The target is a BolA/IbaG family iron-sulfur metabolism protein from Pseudomonadota.

Target sequence: MIADEMQERLRELQPSRLEIIDESEGHRGHGGWREGGETHFRIVIASPQFAGLGRVAQHRLVHRTLGDIVPRIHALALELAES

Starting antibody Fv, numbered sequentially along each chain: VH: QVQLQESGPGLVKPSETLSLTCTVSGGSSIVSSSNWGWIRQPPGKGLEWIGSIDSSGSTSYNPSLKSRVTISVDTSKNQFSLKMNSMTAADTAVYYCAREFAAKYPDLDEILDVWFDYWGQGTLVTVSS VL: QSALTQPPSVSGAPGQRVAISCTGSSADIGADNLVHWYQQLPRTAPKLLIYGDDQRFSGVPDRFSGSQSGTSASLVITGLQPEDEADYFCQSYESDRGTVVFGTGTKVTVL

Here is the predicted structure of the unmutated complex.
Amino acid sequence: MIADEMQERLRELQPSRLEIIDESEGHRGHGGWREGGETHFRIVIASPQFAGLGRVAQHRLVHRTLGDIVPRIHALALELAES
Amino acid sequence: QVQLQESGPGLVKPSETLSLTCTVSGGSSIVSSSNWGWIRQPPGKGLEWIGSIDSSGSTSYNPSLKSRVTISVDTSKNQFSLKMNSMTAADTAVYYCAREFAAKYPDLDEILDVWFDYWGQGTLVTVSS
Amino acid sequence: QSALTQPPSVSGAPGQRVAISCTGSSADIGADNLVHWYQQLPRTAPKLLIYGDDQRFSGVPDRFSGSQSGTSASLVITGLQPEDEADYFCQSYESDRGTVVFGTGTKVTVL
Repeated sequence: MIADEMQERLRELQPSRLEIIDESEGHRGHGGWREGGETHFRIVIASPQFAGLGRVAQHRLVHRTLGDIVPRIHALALELAES
Repeated sequence: QVQLQESGPGLVKPSETLSLTCTVSGGSSIVSSSNWGWIRQPPGKGLEWIGSIDSSGSTSYNPSLKSRVTISVDTSKNQFSLKMNSMTAADTAVYYCAREFAAKYPDLDEILDVWFDYWGQGTLVTVSS
Repeated sequence: QSALTQPPSVSGAPGQRVAISCTGSSADIGADNLVHWYQQLPRTAPKLLIYGDDQRFSGVPDRFSGSQSGTSASLVITGLQPEDEADYFCQSYESDRGTVVFGTGTKVTVL
């Protein structure tokens, strides 16, 4: 599962809060659950490693931490906090 | 793997309206679940963003084109479209549709960044009398 | 709204290093912006090469690297290969206006 991979990688940021929500819409109205899924994620993360960083730098740090997962998805929503 | 294909006329008369459609297929790609963009390239020239549409149907447009452009989605056909009014010779270009990756802050209702990870092959539109 | 400025062309022999600059105003490239890079091989659509300043997209060889400093970004190709001959475009997003801005493009020629 991509969410499990994300969680394992995001441990590097030593988060005090971490939620990963798959917001993909692939299982409704399409004749089966095989269409869609694992394309849209919202990540809620609180990490002391964000301290002193502006929004773009926090975003950059998350994207670097996720690494090669990012090309495998379509969209990422980030809710970031320092603690 | 997502695939995008542009379709529409290759020739448009001056002052007419261009209508292009992008058909989304492959993998688990559903037009209403992603963001999409239109980009054009005049022959021998660079890339110009025309506009984008998000999964909620909200649009954004290049300010220089905004008065003439409409982007829309047809979920029943898994397509999104570009309509551009009042075409002139300066609008002759290859037109690309593309999937847009957007990084958002949903608690602020704000887009942080945008890039285009997959592109259609492009279609040449010539404006000529 | 102006385009990002790139040199029109750069060239190098096979195996050499070339660098492509991408410069904009502080609103287009700065602390609040990331820069992305596209490769356009002759007679083909652009392909995403680098996103987020320095992250290689899927399948991109590690001889391609990106960076940003101040109001300038750079794409570097090391170990230049004949197949790297293409046009390269940078791109940023200006969040206050919600606009996508592309660079003027750079032709890389392999000698």

All structures and binding effects below, however plausible, are computed rather than measured.

## Round 1: CDR-H3

VH F101L+K104Y+Y105M, when placed in the starting design, unfavorably shifts predicted binding. Originally, VH F101 rests against target V70 and I73 through L76, the VH K104 backbone pairs with target L76 and L78, and VH Y105 lies against target R55 and L78. The variant cannot be placed reliably, so a cost from losing those aromatic rings is only an inference. The starting design remains the baseline.

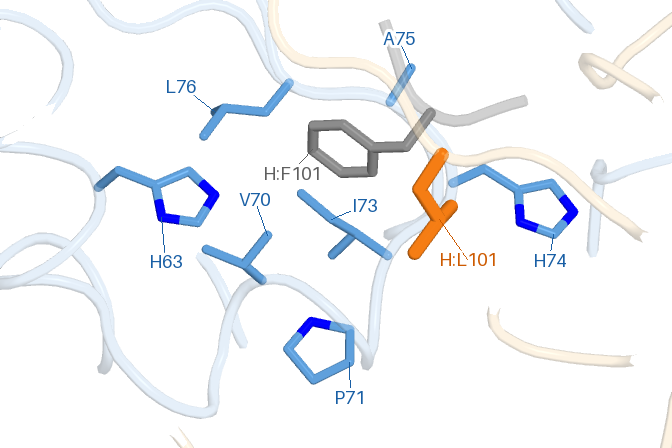
VH F101L, with the old side chain gray, the new one orange, and target residues including V70, I73, H74 and L76 blue. In every panel, a dashed line is a polar contact in that particular model; the text goes by what most predictions agree on, which may be fewer bonds.

## Round 2: CDR-H3 and CDR-L2

The predicted effect of VH D117F + VL F57V on binding is negative. In the baseline, VH D117 grazes target I73 and VL F57 rests on target P71. Valine may cover proline less well than an aromatic ring does, but the variant's pose is too uncertain to tell. Neither substitution is kept.

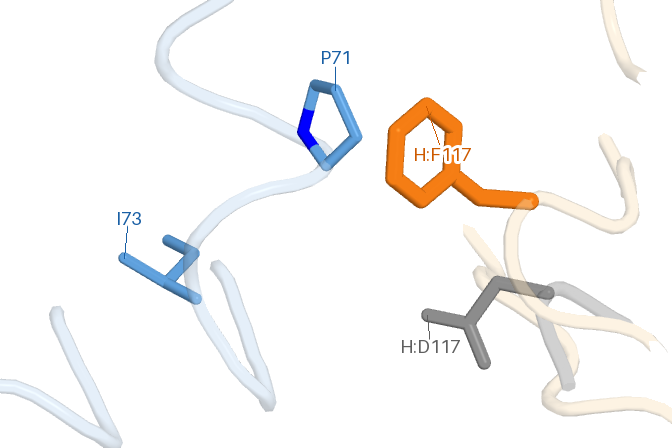
VH D117F beside target P71 and I73.

## Round 3: CDR-H1 and CDR-H3

The VH I30R+K104S variant, set against the baseline, is predicted to be a far stronger binder. VH I30 contacts target H30, whereas the arginine brushes target E35. VH S104 keeps the backbone pairing with target L76 and L78, gives up lysine's contact with target A77, and adds a backbone hydrogen bond to target H59.

Nearby, VH Y105 gains a hydrogen bond to target Q58, and VH L112 reaches target R55 and V56. A small, uncharged serine may let the loop settle against this basic helix, although its share of the gain is not isolated. Both substitutions enter the baseline.

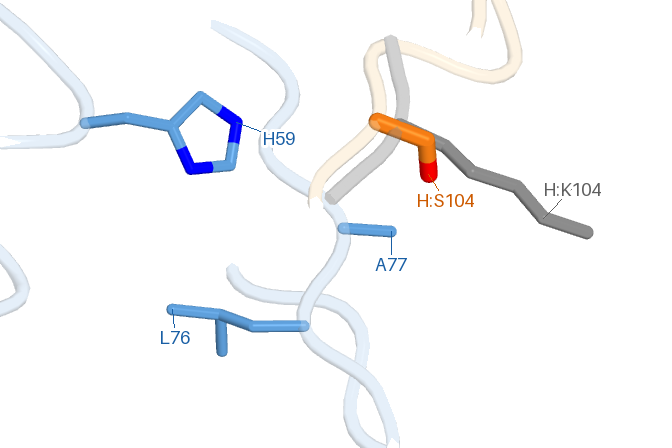
VH K104S with target H59, L76 and A77.

## Round 4: CDR-L2 and adjoining framework

Placed in the baseline, VL Y51S+Q55F+F57A shifts predicted binding sharply for the worse. Before the change, VL Y51 covers target V70 and P71, VL F57 also meets P71, and VL Q55 lies along target R64. No dependable pose emerges, but stripping the rings from a nonpolar patch is a plausible cause. The baseline stands.

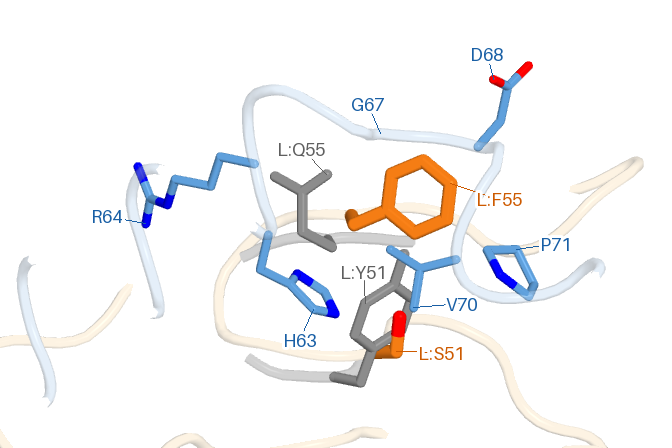
VL Y51S+Q55F with target H63, R64, G67, D68, V70 and P71.

## Round 5: CDR-H3

The computed effect of VH A102R+D107I on binding is positive. VH R102 retains alanine's backbone pairing with target L76 and extends it to target H74. VH D107 holds a negative charge close to target E79, and isoleucine keeps that contact without the charge. Longer pairing, relief of repulsion, or both may account for the gain. The pair is carried forward.

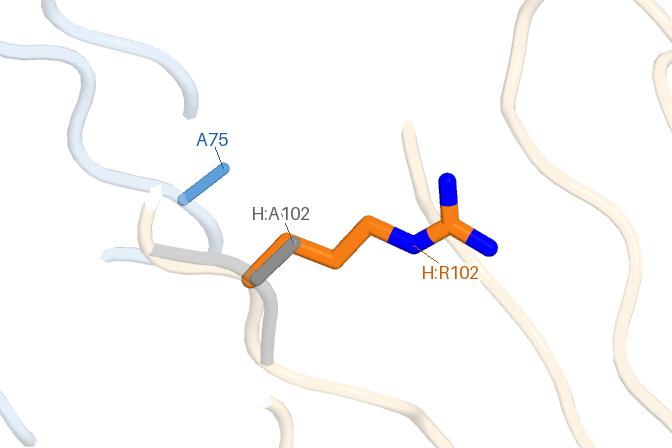
VH A102R next to target A75.

## Round 6: CDR-H3

Compared with the baseline, VH S104D+Y105D is expected to be a weaker binder. VH D104 still pairs with target L76 and L78 but loses the bond to target H59. VH Y105 lies against target R55, H59 and L78 and hydrogen-bonds to Q58 and the R55 backbone, whereas aspartate only skims this site. The added negative charge apparently does not repay the lost contacts, and the variant is dropped.

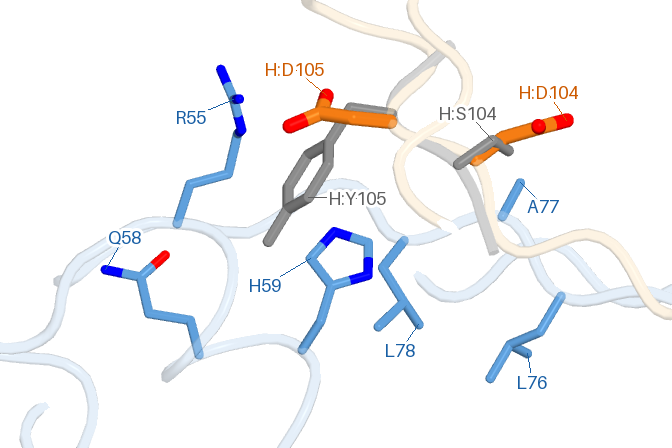
VH S104D+Y105D with target R55, Q58, H59 and L76 through L78.

## Round 7: The VH loops

VH S33D+S55H+L112I, when placed in the baseline, favorably shifts modelled binding. VH D33 keeps a backbone hydrogen bond to target H40 and adds one to target H74. VH H55 rests on target H40, where serine makes no lasting contact. VH I112 holds target V56 and H59 but releases R55. Fuller engagement of the target histidines is a reasonable explanation, though no substitution is tested alone. All three are retained.

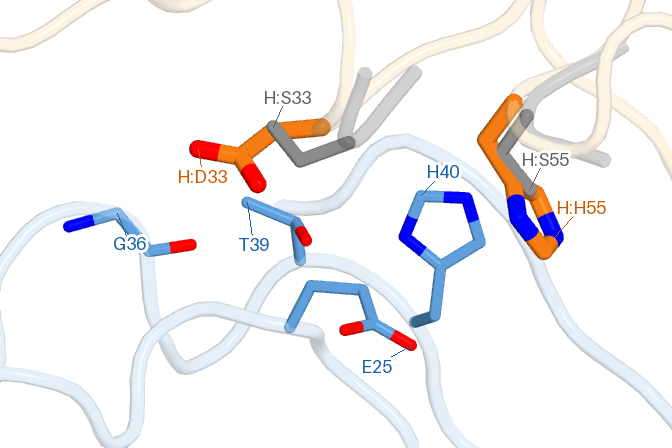
VH S33D+S55H with target E25, G36, T39 and H40.

## Round 8: CDR-H2 and CDR-L1

The predicted effect of VH S56R + VL L34F on binding is strongly negative. Neither residue at VH 56 steadily contacts the target. VL F34 adds target H59 to leucine's contacts with V56 and R60. Meanwhile, VH S104, Y105 and I112 lose interactions with target H59, Q58 and V56, respectively. The ring may crowd this version of CDR-H3, but an indirect cost from arginine is also possible. The baseline is unchanged.

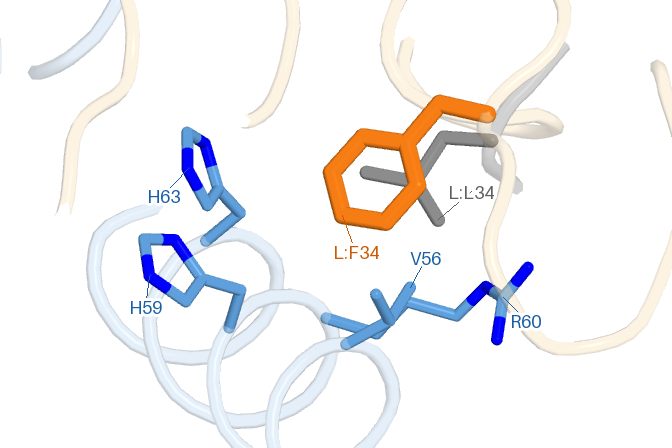
VL L34F with target V56, H59, R60 and H63.

## Round 9: CDR-H3

Set against the baseline, VH Y105D+W115Q+D117Y is a weaker binder in the prediction. VH D105 again forfeits most of tyrosine's hold on target R55, H59 and L78, and VH Q115 loses tryptophan's contacts with target H63 and V70. VH Y117 reaches target P71 and hydrogen-bonds to the V70 backbone, apparently too little compensation for the lost aromatic surface. The set is not adopted.

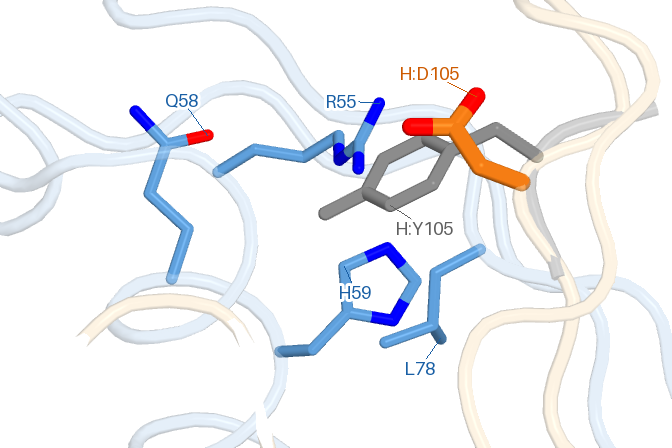
VH Y105D with target R55, Q58, H59 and L78.

## Round 10: CDR-H3

Introducing VH Y105D+W115Q into the baseline moves predicted binding unfavorably. Here VH D105 trades tyrosine's contacts for a salt bridge with target R55, but VH Q115 only grazes target V70, and VH S34 loses its hydrogen bond to target H74. The pair is thus unfavorable even without VH D117Y, possibly because glutamine cannot cover the helix as tryptophan does. The baseline stays.

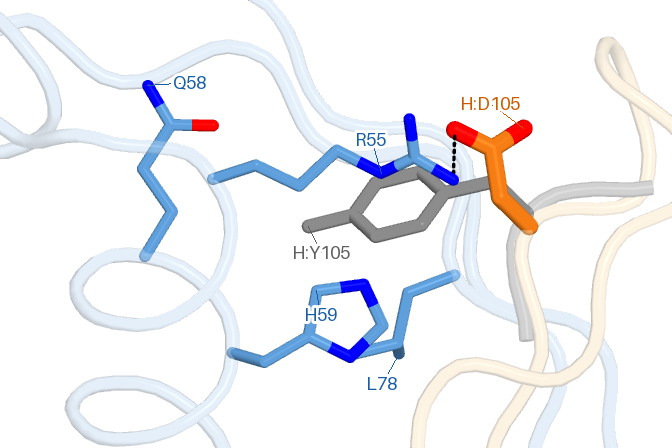
VH Y105D among target R55, Q58, H59 and L78.

## Round 11: CDR-H3

The modelled effect of VH Y105D+P106A+D117Y on binding is positive. VH D105 forms a salt bridge with target R55 and a hydrogen bond to H59. Where VH P106 rests on target A77, alanine meets target R42 and E79 and pairs with the L78 backbone, plausibly because it has the amide hydrogen that proline lacks. VH Y117 replaces a marginal contact by covering target P71 and bonding to the I73 backbone.

Unlike the earlier VH Y105D variants, this one keeps both VH S104 and W115 and removes the proline, so aspartate's value may depend on its surroundings. All three substitutions join the baseline.

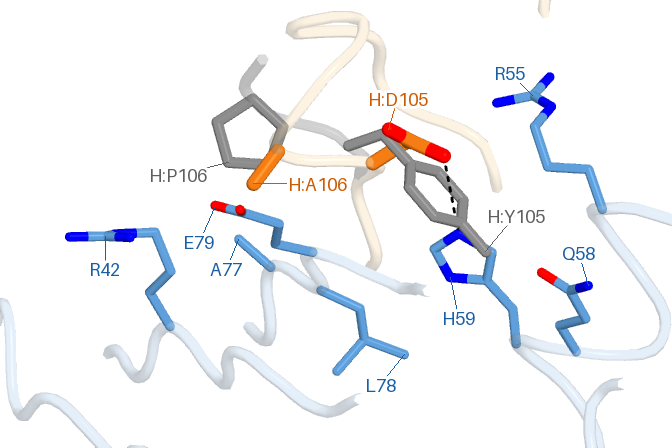
VH Y105D+P106A with target R42, R55, H59, L78 and E79.

## Round 12: CDR-H3 and CDR-L1

The VH A103L + VL L34F variant is predicted to bind about as well as the baseline. VH A103 only brushes the target, while leucine contacts target H59, L76 and L78. VL F34 adds target H59 and H63. These gains may be offset by losses between VH D105 and target H59, VH F101 and target H63, and VL Y51 and target V70. Neither substitution is kept.

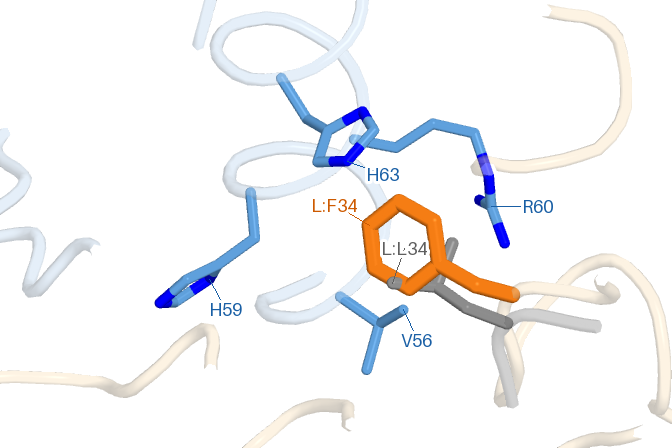
VL L34F beside target V56, H59, R60 and H63.

## Round 13: CDR-H3 and CDR-L3

VH A103L + VL V100A, when placed in the baseline, unfavorably shifts computed binding. VH L103 again reaches target H59, L76 and L78, while VH S34 loses its bond to target H74 and VH W115 leaves target P71. VL 100 has no steady target contact as either residue, so any effect there is presumably indirect. The baseline holds.

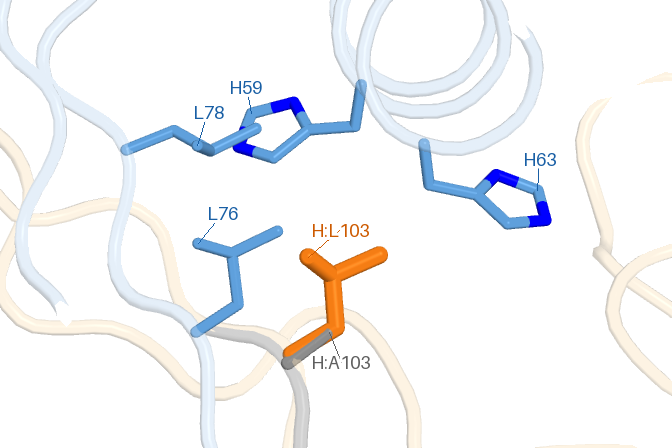
VH A103L with target H59, H63, L76 and L78.

## Round 14: CDR-H2 and CDR-H3

The expected effect of VH H55Y+Y117Q on binding is roughly neutral. VH Y55 stays against target H40 without histidine's hydrogen bond. VH Q117 keeps the bond to the target I73 backbone but no longer covers P71. Each replacement preserves part of the earlier interaction, which may explain the tolerance. Neither is carried forward.

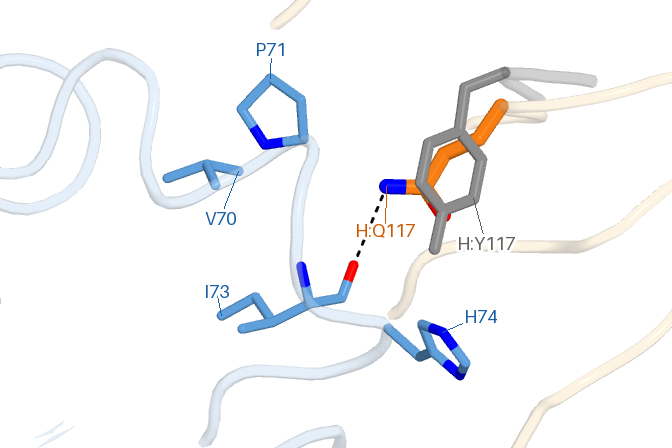
VH Y117Q with target V70, P71, I73 and H74.

## Round 15: CDR-H3 and CDR-L1

Relative to the baseline, VH A103L+I107V + VL D32E is modelled as a weaker binder. VH L103 makes the same new contacts as before, VH V107 still meets target E79, and VL E32, like aspartate, only skims the area around target V56. VH F101, D105 and A106 lose interactions with target H63, H59 and E79, respectively, suggesting that leucine gains contact at its neighbors' expense. The variant is discarded.

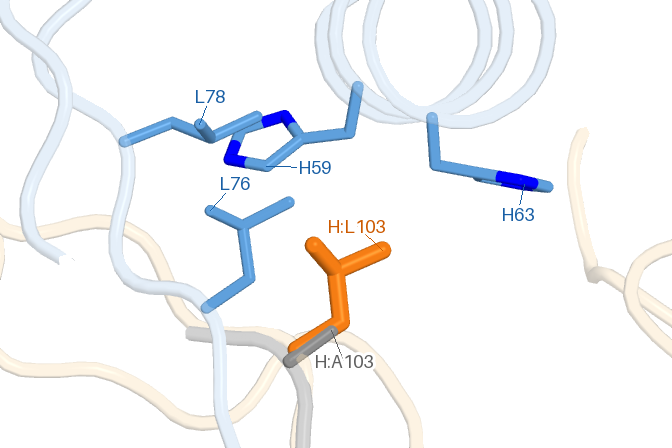
VH A103L among target H59, H63, L76 and L78.

## Round 16: CDR-H1 and CDR-H3

Placing VH R30S+R102G in the baseline shifts predicted binding unfavorably. By now VH R30 forms a salt bridge with target E35, despite lying near target R34, and serine makes no steady contact. VH G102 preserves the backbone pairing with target H74 and L76. The lost salt bridge may be responsible, as may glycine's greater flexibility. Both arginines stay.

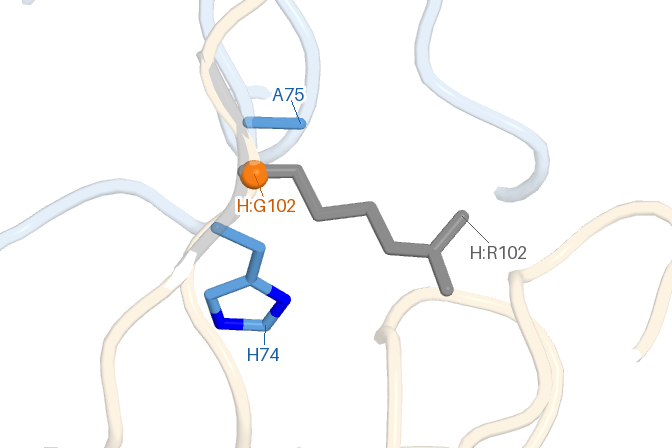
VH R102G with target H74 and A75.

## Round 17: CDR-H3 and CDR-L1

The computed effect of VH F101A+Y117F + VL L34Y on binding is strongly negative. VH F101 spans target H63, V70 and I73 through A75, whereas alanine scarcely reaches H74. VH F117, lacking the hydroxyl, loses the target I73 bond and moves from P71 to H74. VL Y34 bonds to the target R60 backbone but leaves V56. Emptying the VH F101 site is a likely contributor, though it is not isolated. The baseline is retained.

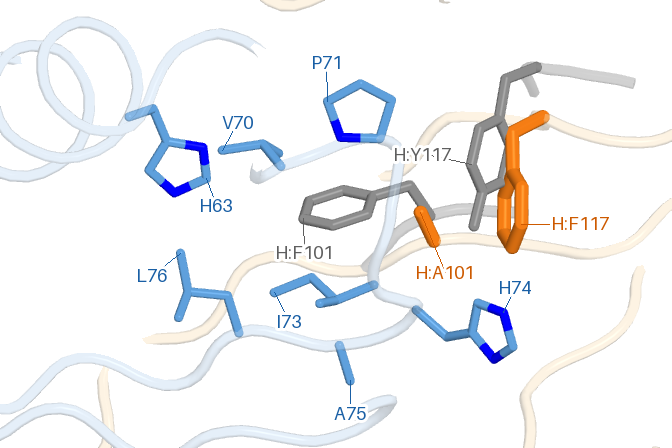
VH F101A+Y117F with target H63, V70, P71 and I73 through L76.

## Round 18: CDR-H1 and CDR-H3

The VH S28G+Y117E variant, set against the baseline, is predicted to be a weaker binder. VH G28 gives up a faint contact with target E35. VH E117 neither covers target P71 nor bonds to the I73 backbone, and VH W115 also loses target P71. A carboxylate probably suits this site poorly because, unlike tyrosine or glutamine, it cannot donate a hydrogen bond to a backbone carbonyl. Neither substitution is kept.

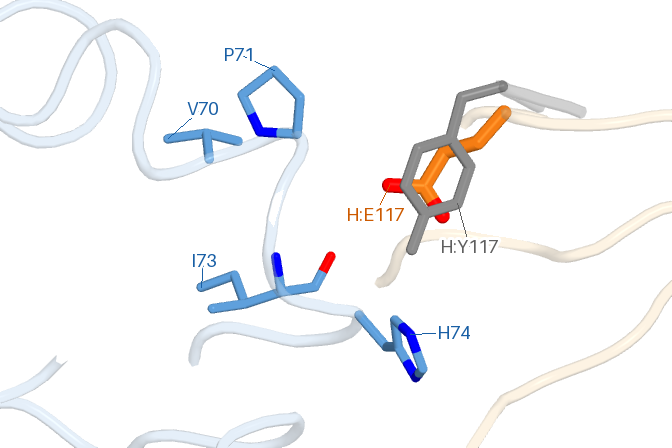
VH Y117E with target V70, P71, I73 and H74.

## The final design and what the predictions favor

The best design is the baseline from round 11, predicted to bind far better than the start and modelled with a confident interface. It carries VH I30R+S33D+S55H+A102R+K104S+Y105D+P106A+D107I+L112I+D117Y, with VL unchanged.

Final sequence: VH: QVQLQESGPGLVKPSETLSLTCTVSGGSSRVSDSNWGWIRQPPGKGLEWIGSIDHSGSTSYNPSLKSRVTISVDTSKNQFSLKMNSMTAADTAVYYCAREFRASDAILDEIIDVWFYYWGQGTLVTVSS VL: QSALTQPPSVSGAPGQRVAISCTGSSADIGADNLVHWYQQLPRTAPKLLIYGDDQRFSGVPDRFSGSQSGTSASLVITGLQPEDEADYFCQSYESDRGTVVFGTGTKVTVL

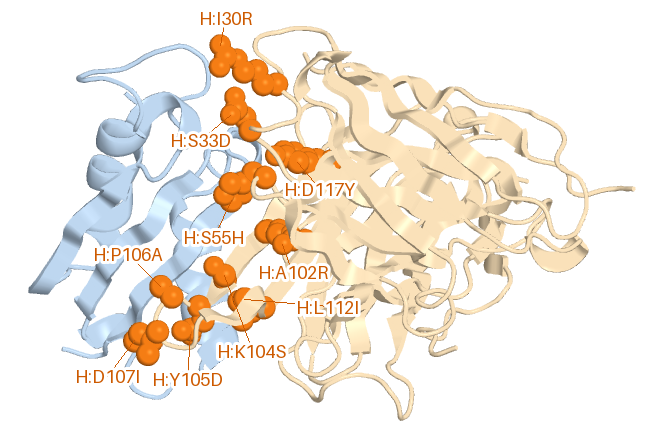
The final complex, with the target pale blue, the binder pale orange and side chains that differ from the start as orange spheres.

The predictions favor a CDR-H3 whose backbone pairs with target H74, L76 and L78 through VH 102, 104 and 106, best achieved here with arginine followed by the small residues serine and alanine. Aromatic side chains at VH 101 and 115 and VL 51 and 57 cover the patch around target V70 and P71. VH 117 appears to suit a hydrogen-bond donor, and VH 55 a ring against target H40.

Around this core, the favored charges complement the target: VH R30 faces target E35, VH D105 and E110 face target R55, and VL D53 and D54 face target R60 and R64. Aspartate at VH 105 is favored only in combination with VH A106 and Y117, and VH 107 is preferably nonpolar beside target E79.

The predictions argue against shrinking the aromatic core or placing acids at VH 104, 107 or 117, and extra bulk at VH 103 or VL 34 brings no net gain. Because every round combines substitutions, these preferences for individual positions remain inferences.